# Shaping a minibinder for a bS18 acetyltransferase

The target is [ribosomal protein bS18]-alanine N-acetyltransferase from Pseudidiomarina, possibly just one domain of it. The site spans strands, loops and a helix, mixing aromatic side chains with acidic patches and arginines.

Target sequence: MTSTLSISPLDWTPAVSKVEASAAALPWSEMNLRSCFEADYQNFGIWSQDARELYAFILVHQPLADEWTIMNIAVAPQAQRQGYAEALVRHVLAKAARQPAKVFLEVRSSNNAARKLYQKVGFQEIGLRKNYYPTLSDTKEDAIVMLWHKPTEI

Starting binder, 93 residues: DEENPNDTEEERRERRQERLQKRMREVLRALIYLARMLADTPKDDEERREIIKRRIERYWRQFEELEEKIGVMPEHNMKLLLHAEYMLEEAYS

Here is the predicted structure of the unmutated complex.
């Protein structure tokens, strides 16, 4: 049995910070999260049925009609392992396909689960940026740069 | 800085950082637009390409000045920088 997910546009709410803090080892600050609710962003969320709890979000920067970047994705711990991250990504890619738009993202090289998810939905690894992300230690971690294109049909 | 006299020094510093980080995002977004413009300009239109390249250089200098003032760049700005760099690399290739 598959449940129908309800993905909706997301306006700024403190719940974004709460989800990020609960889901990430190195969470973005509230200021950084709020900065993704500026004019050229399109953000989406999944809420509980009564709309009182934010379960997951995706933040998308659209500086050009045809070049988008997934900035951040988070799923609250109590909502994890239910396919919400994949659903949010696929929602964005469906919109990108209609534009059309290319979609970029960066992911920590150590985040194998996210890299596999992105590959599953059609992202390709196109580059690496050494020493891009801070870690909990005083070291840095590489970023894998990934790109999605609308599949070509003949 | 002058909008709230009750602010602490830390609060004023935070607002200055926010303004600088916002300006940097504006500059990086401009670089993304200019990189697209350069990529879309025919390679044999050397005069137009040089005009765009000079604008890119001017914005890049502004980015470098902001980077020095901000110090530690937040991840949001780093992702914009990576996007701008990727597009510039393609446009100059």
């Amino acid at each position: 049995m598959t449940s129908t997910l309800s993905i909706s546009p997301l306006d700024w709410t403190p719940a974004v910070s709460k989800v990020e803090a609960s889901a990430a080892a190195l969470p973005w600050s509230e200021m950084n999260l709020r900065s993704c609710f500026e004019a050229d962003y399109q953000n989406f969320g999944i809420w509980s049925q009564d709309a009182r709890e934010l379960y997951a979000f995706i933040l998308v920067h659209q500086p050009l009609a045809d070049e988008w970047t997934i900035m951040n994705i988070a799923v609250a711990p109590q909502a994890q392992r239910q396919g919400y991250a994949e659903a949010l990504v696929r929602h964005v890619l469906a919109k990108a396909a209609r534009q059309p738009a290319k979609v970029f993202l960066e992911v920590r090289s150590s985040n194998n689960a996210a890299r596999k998810l992105y590959q599953k939905v059609g992202f390709q690894e196109i580059g690496l940026r050494k020493n891009y992300y801070p870690t909990l230690s005083d070291t840095k971690e590489d970023a894998i740069v990934m790109l999605w294109h609308k599949p070509t049909e003949i | 800085d002058e909008e709230n006299p009750n602010d602490t020094e830390e609060e004023r510093r935070e607002r200055r950082q926010e303004r600088l980080q916002k300006r940097m995002r504006e500059v990086l977004r401009a670089l993304i637009y200019l990189a697209r413009m350069l990529a879309d300009t025919p390679k044999d239109d050397e005069e137009r390409r040089e005009i765009i390249k000079r604008r890119i250089e001017r914005y890049w200098r502004q980015f470098e000045e902001l980077e020095e003032k901000i110090g530690v760049m937040p991840e949001h700005n780093m992702k914009l920088l990576l996007h701008a760099e990727y597009m510039l690399e393609e446009a100059y290739s």

All structures and outcomes here are computed predictions, untested by experiment. Each mutant is made from the best design so far, the baseline, and replaces it only by outranking it. Substituted residues are always the binder's, and their contact partners the target's.

## Helix 3 and the target's strands

Problem: Binder Glu90 has no steady partner. Does Glu90Arg show enhanced predicted affinity over the baseline?

Solution: No, comparable. Arg90 finds no lasting contact either.

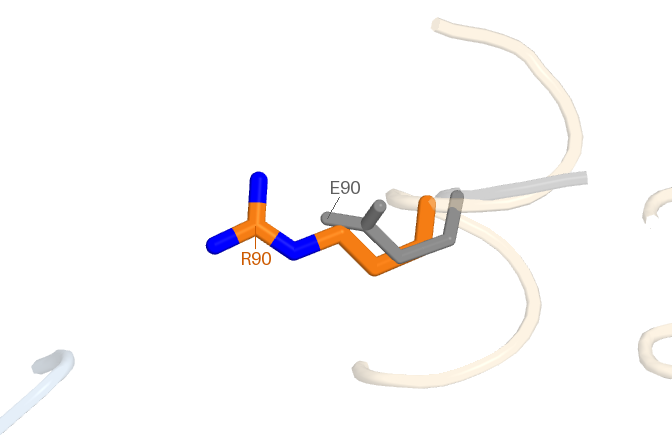
Glu90Arg, with the old side chain gray and the new orange; target residues, otherwise blue, are too distant to appear. Each close-up shows one of several predicted models, with close polar atoms joined by dashes; the text follows the consensus of the predictions, so the two can differ.

Problem: Binder Met78 touches Tyr132, Leu80 touches His61, and Leu82 lies against Glu106, Arg129 and Tyr132. Would Met78Ile, Leu80Ser and Leu82Phe be expected to raise or lower binding?

Solution: Neither, most likely. Ile78 stays on Tyr132 without its backbone hydrogen bond, Ser80 grazes His61 and Met71, and Phe82 meets Arg129 and Val145. Gains and losses may cancel.

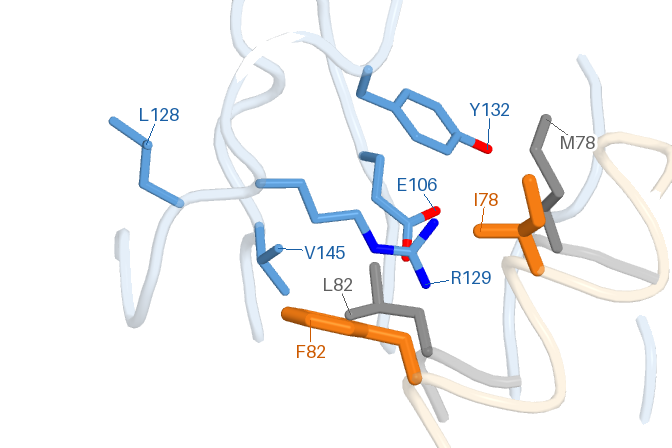
Leu82Phe and Met78Ile near target Glu106, Arg129, Tyr132 and Val145.

Problem: Binder Arg29 pairs with Asp40, and Tyr86 rests on Phe104 and Ile126. Lys79 lies along Trp28 and Met71, forms a salt bridge with Glu106, and hydrogen-bonds to Tyr132, Tyr133 and the Glu106 backbone. Does predicted binding survive Arg29His, Lys79Glu and Tyr86Ile intact?

Solution: No, it weakens greatly, and the binder cannot be placed reliably. Repulsion between Glu79 and target Glu106 is plausible, but the substitutions cannot be separated.

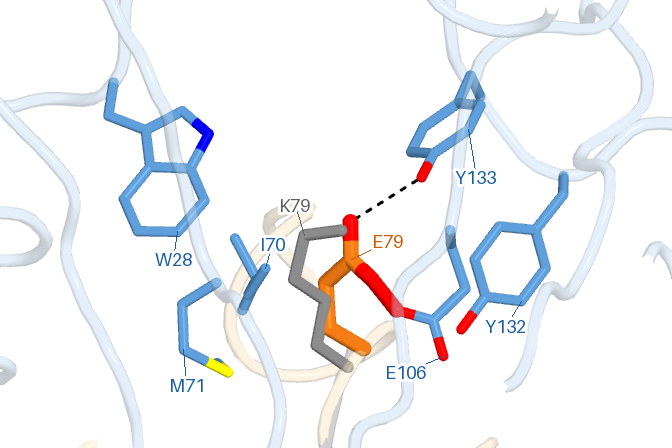
Lys79Glu among target Trp28, Met71, Glu106 and Tyr133.

Problem: Could Lys79Leu alone, replacing that same partner of Glu106, boost predicted affinity?

Solution: No, it likely reduces it. Leu79 contacts Trp28, Met71 and Glu106, but the salt bridge and hydrogen bonds vanish. Hydrophobic contact alone seems insufficient here.

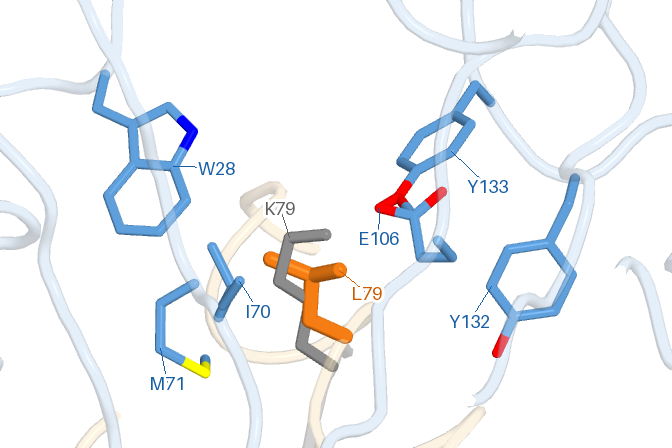
Lys79Leu among target Trp28, Met71, Glu106 and Tyr133.

## The binder's loop and the start of helix 3

Problem: Binder Gln21 brushes Met31 and Asn32, Glu75 hydrogen-bonds to Trp28 and touches Tyr133, and Leu80 meets His61. What would you anticipate from Gln21Val, Glu75Arg and Leu80Ala?

Solution: A decline in predicted binding. Val21 and Ala80 lack steady partners. Arg75 hydrogen-bonds to the Leu26 backbone but approaches target Arg108, so repulsion may contribute.

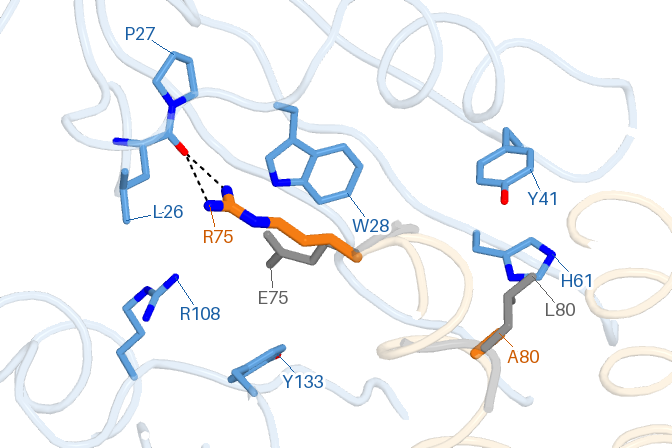
Glu75Arg and Leu80Ala near target Leu26, Trp28, His61 and Arg108.

Problem: Binder Ile32 leans on Pro63 and Leu64, and Pro74, in the loop, on Asn32. Do Ile32Val and Pro74Arg enhance computed affinity?

Solution: No, it is comparable. Both replacements keep the same partners, suggesting some freedom in side-chain size.

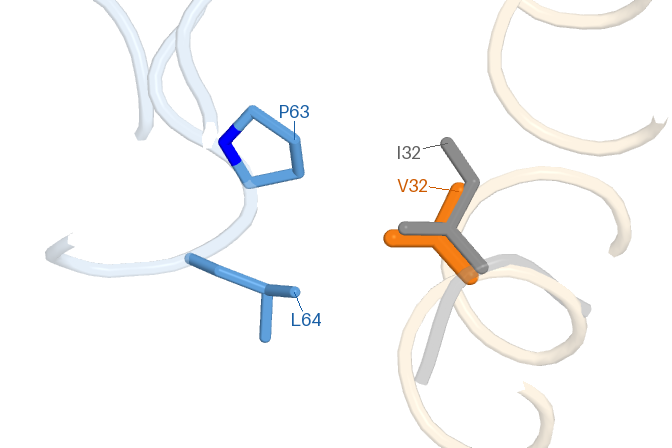
Ile32Val beside target Pro63 and Leu64.

Problem: Binder Leu80 sits against His61. Would Leu80Met be expected to raise or lower binding?

Solution: Raise it, most likely, and Met80 joins the baseline. It still touches His61, while binder His83 gains Pro63 and target Glu38 trades binder Arg25 for Arg29. Flexible methionine may fit more comfortably, though the contacts offer no clear explanation.

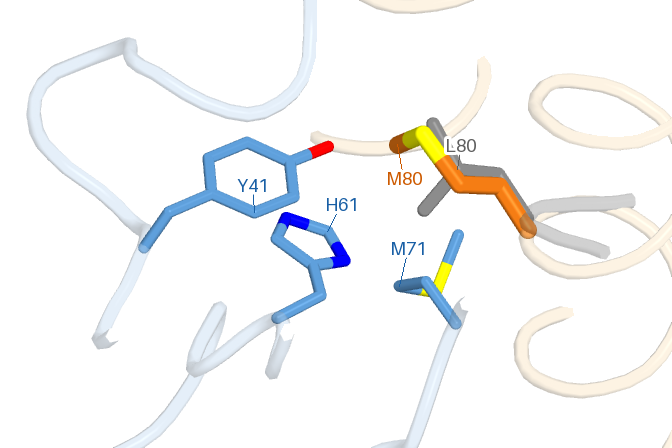
Leu80Met near target Tyr41, His61 and Met71.

Problem: Binder Glu75 engages Trp28 and Tyr133, Met78 touches Tyr132, and Met80 touches His61. Does modelled binding survive Glu75Gln, Met78Glu and Met80Leu intact?

Solution: No, it weakens. Gln75 hydrogen-bonds to Asn32 instead of Trp28, while Glu78 and Leu80 keep their partners. Undoing Met80 probably explains at least part of the loss.

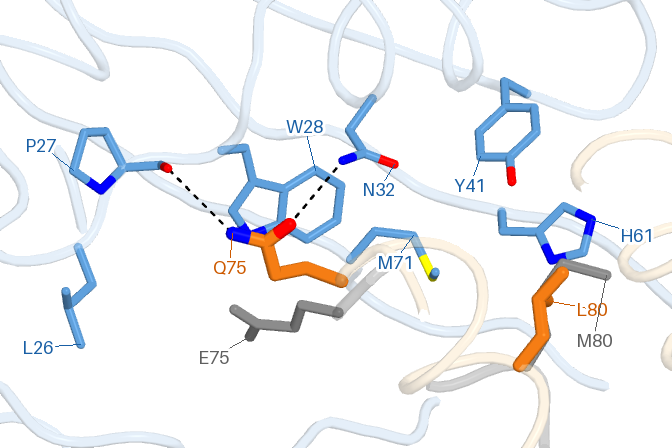
Glu75Gln and Met80Leu near target Trp28, Asn32 and His61.

## The target's acidic patches and aromatic loops

Problem: Binder Arg36 touches Leu64 and forms salt bridges with Asp66 and Glu67, while Phe63, in helix 2, has no steady partner. Could Arg36Lys with Phe63His boost predicted binding?

Solution: No, it likely stays level. His63 remains unengaged, and Lys36 keeps Leu64 and Asp66, so the bridge to Glu67 looks dispensable.

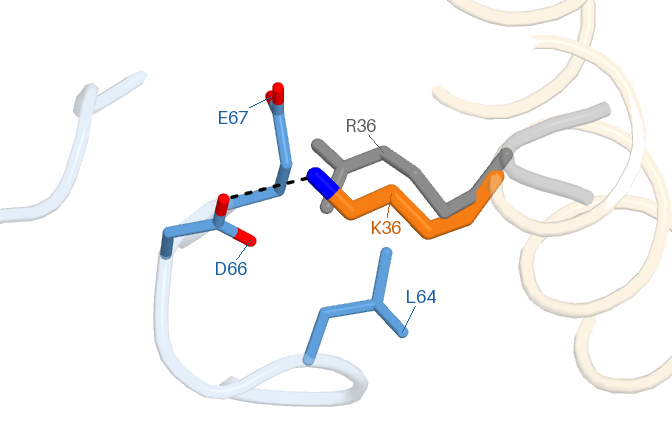
Arg36Lys beside target Leu64, Asp66 and Glu67.

Problem: Binder His76 nestles among Trp28, Cys36 and Met71, hydrogen-bonding to Ser35 and Tyr41. Leu82 contacts Glu106, Arg129 and Tyr132. What would you anticipate from His76Gln with Leu82Ala?

Solution: An improvement in predicted binding, and both carry forward. Gln76 preserves those hydrogen bonds. Ala82 gains Phe104 and bonds through its backbone to Arg129, while binder Glu75 now pairs with Arg108. Smaller side chains may let helix 3 settle closer, though neither substitution is tested alone.

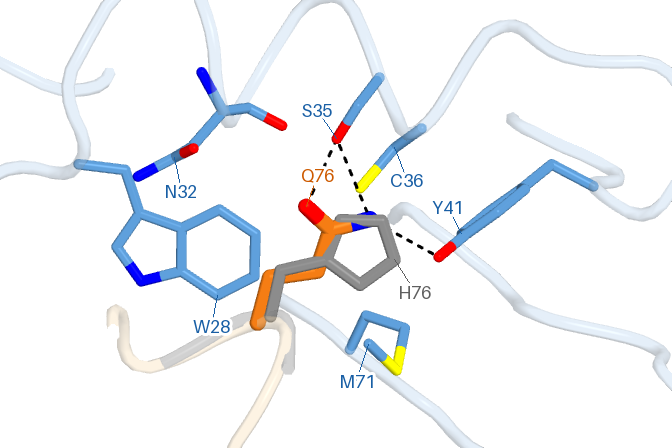
His76Gln among target Trp28, Ser35, Cys36, Tyr41 and Met71.

Problem: Binder Arg36 pairs with Asp66 and Glu67, and Ala82 fits against Phe104, Glu106 and Tyr132. Does the mutant with Arg36Lys and Ala82Asp show enhanced predicted affinity?

Solution: No, greatly diminished. Lys36 again loses Glu67. Asp82 forms a salt bridge with Arg129 but crowds negatively charged Glu106. Since Lys36 is tolerated in the earlier mutant, this repulsion is the likelier cause.

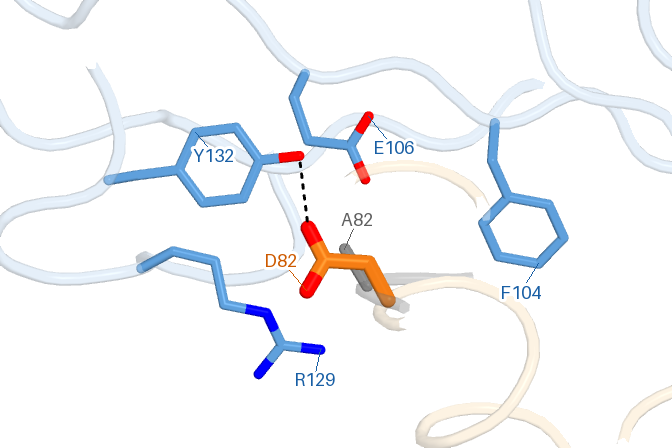
Ala82Asp among target Phe104, Glu106, Arg129 and Tyr132.

Problem: Binder Gln21 grazes Asn32, Lys79 bonds to Glu106 and Tyr133, and Met87 touches Leu64 and Glu67. Would Gln21Arg, Lys79Arg and Met87Phe be expected to raise or lower binding?

Solution: Lower it sharply, most likely. Arg21 has no steady partner, and Phe87 meets Glu67 and Lys102. Arg79 hydrogen-bonds to Tyr133 and the backbones of Met71 and Glu106, but lacks the salt bridge. Its broader tip may suit the pocket poorly, although the other substitutions could share the blame.

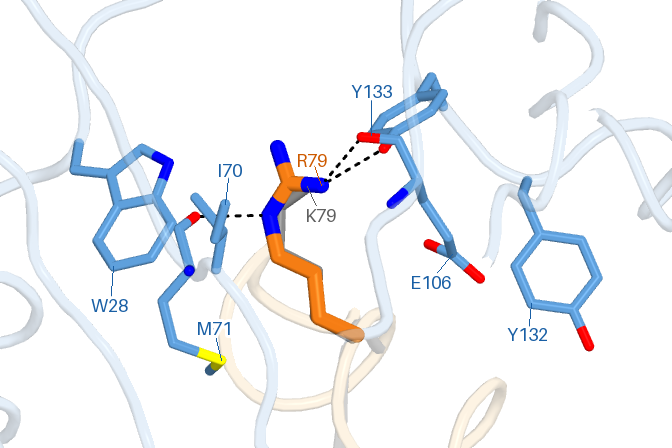
Lys79Arg among target Trp28, Met71, Glu106 and Tyr133.

Problem: Binder Glu18 touches Met31, Arg36 pairs with Asp66 and Glu67, and Glu75 bonds to Trp28 and Arg108. Does computed binding survive Glu18Gln, Arg36Pro and Glu75Arg intact?

Solution: No, it weakens severely. Gln18 keeps Met31, but Pro36 only skims Leu64, and Arg75 rests on Trp28 and Tyr133 without the former polar bonds. Lost salt bridges probably matter, and proline may also distort helix 1.

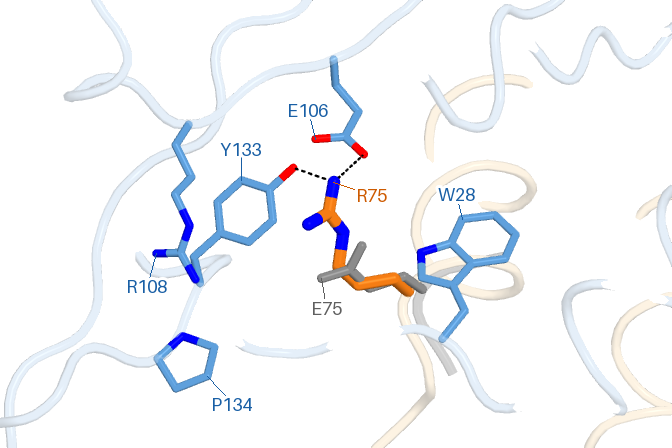
Glu75Arg near target Trp28, Arg108 and Tyr133.

## Helix 1 and the rim around target Leu64

Problem: Binder Arg29 forms a salt bridge with Asp40. Could Arg29Phe boost predicted affinity?

Solution: No, it likely stays level. Phe29 lies against Asp40 and Pro63, and this packing may offset the lost charge pair.

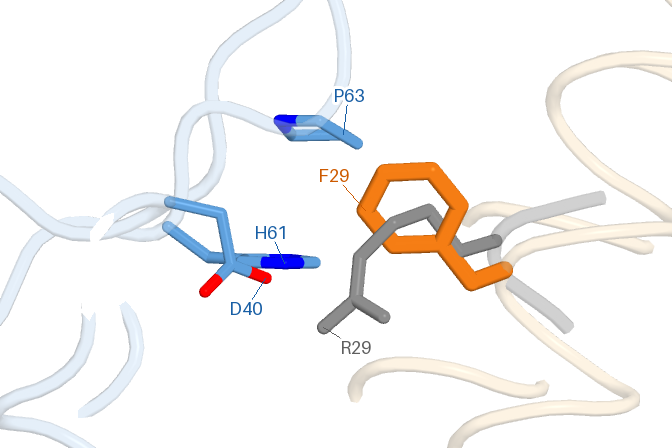
Arg29Phe near target Asp40, His61 and Pro63.

Problem: Binder Glu18 touches Met31, while Tyr33 now only brushes Leu64. What would you anticipate from Glu18Val with Tyr33Arg?

Solution: Essentially no change in predicted binding. Val18 keeps Met31. Arg33 pairs with Asp40, hydrogen-bonds to the Pro63 backbone and touches Leu64. The new polar contacts may merely repay the cost of shedding water.

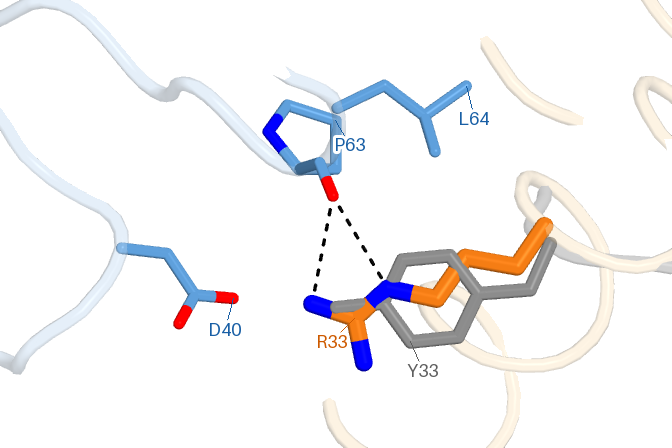
Tyr33Arg beside target Asp40, Pro63 and Leu64.

Problem: Binder Arg36 contacts Leu64, Asp66 and Glu67, while Ile51, in helix 2, and Glu90 lack steady partners. Do Arg36Lys, Ile51Glu and Glu90Arg enhance predicted affinity?

Solution: Yes, and all three enter the baseline. Lys36 keeps Leu64 and Asp66, Glu51 stays off the interface, and Arg90 pairs with Glu67 despite nearby target Lys102. Arg90 may take up the partner that Lys36 releases, which would explain why neither helps in earlier mutants. Still, Glu51 or the changed baseline could matter too.

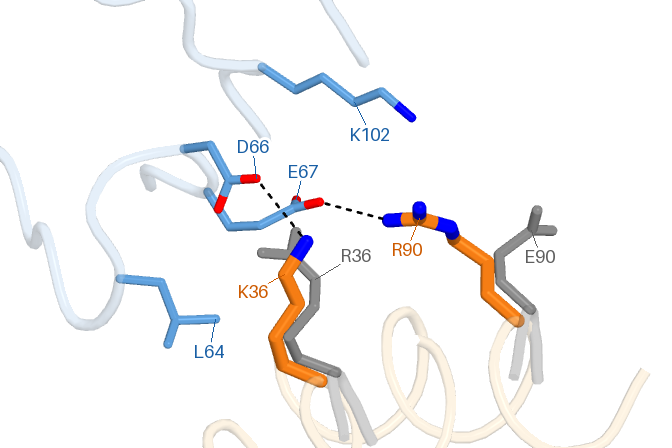
Arg36Lys and Glu90Arg near target Leu64, Asp66, Glu67 and Lys102.

## The whole interface

The best design carries Arg36Lys, Ile51Glu, His76Gln, Leu80Met, Leu82Ala and Glu90Arg. It is predicted to bind far better than the starting binder, with a confidently modelled interface.

Final sequence: DEENPNDTEEERRERRQERLQKRMREVLRALIYLAKMLADTPKDDEERREEIKRRIERYWRQFEELEEKIGVMPEQNMKMLAHAEYMLERAYS

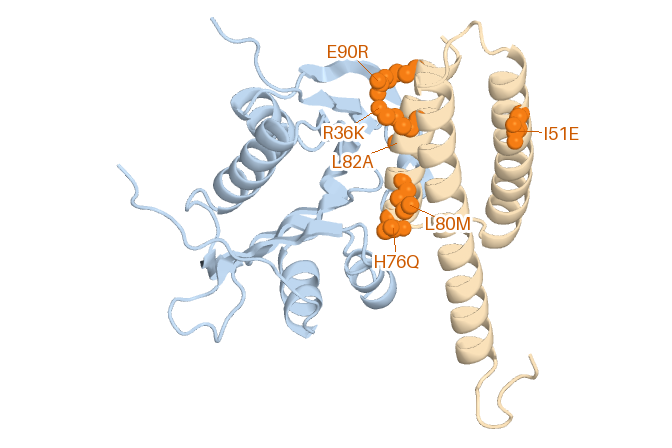
The final complex, with the target pale blue, the binder pale orange and the substituted side chains as orange spheres.

What does this target want from a binder? The predictions favor an interface carried by helix 3, with lysine at 79 reaching past target Trp28 and Met71 to Glu106. Around it, they favor glutamate at 75 for target Trp28 and Arg108, and methionine at 80 against His61. They also favor hydrogen-bonding glutamine at 76 together with small, uncharged alanine at 82.

At the rim, the preferred design sets positive charges at 36 and 90 against target Asp66 and Glu67, while binder positions 18, 29, 32, 33 and 74 tolerate some change. The predictions argue against replacing Lys79 and, on the evidence of combined substitutions, against arginine at 75, aspartate at 82 and proline at 36.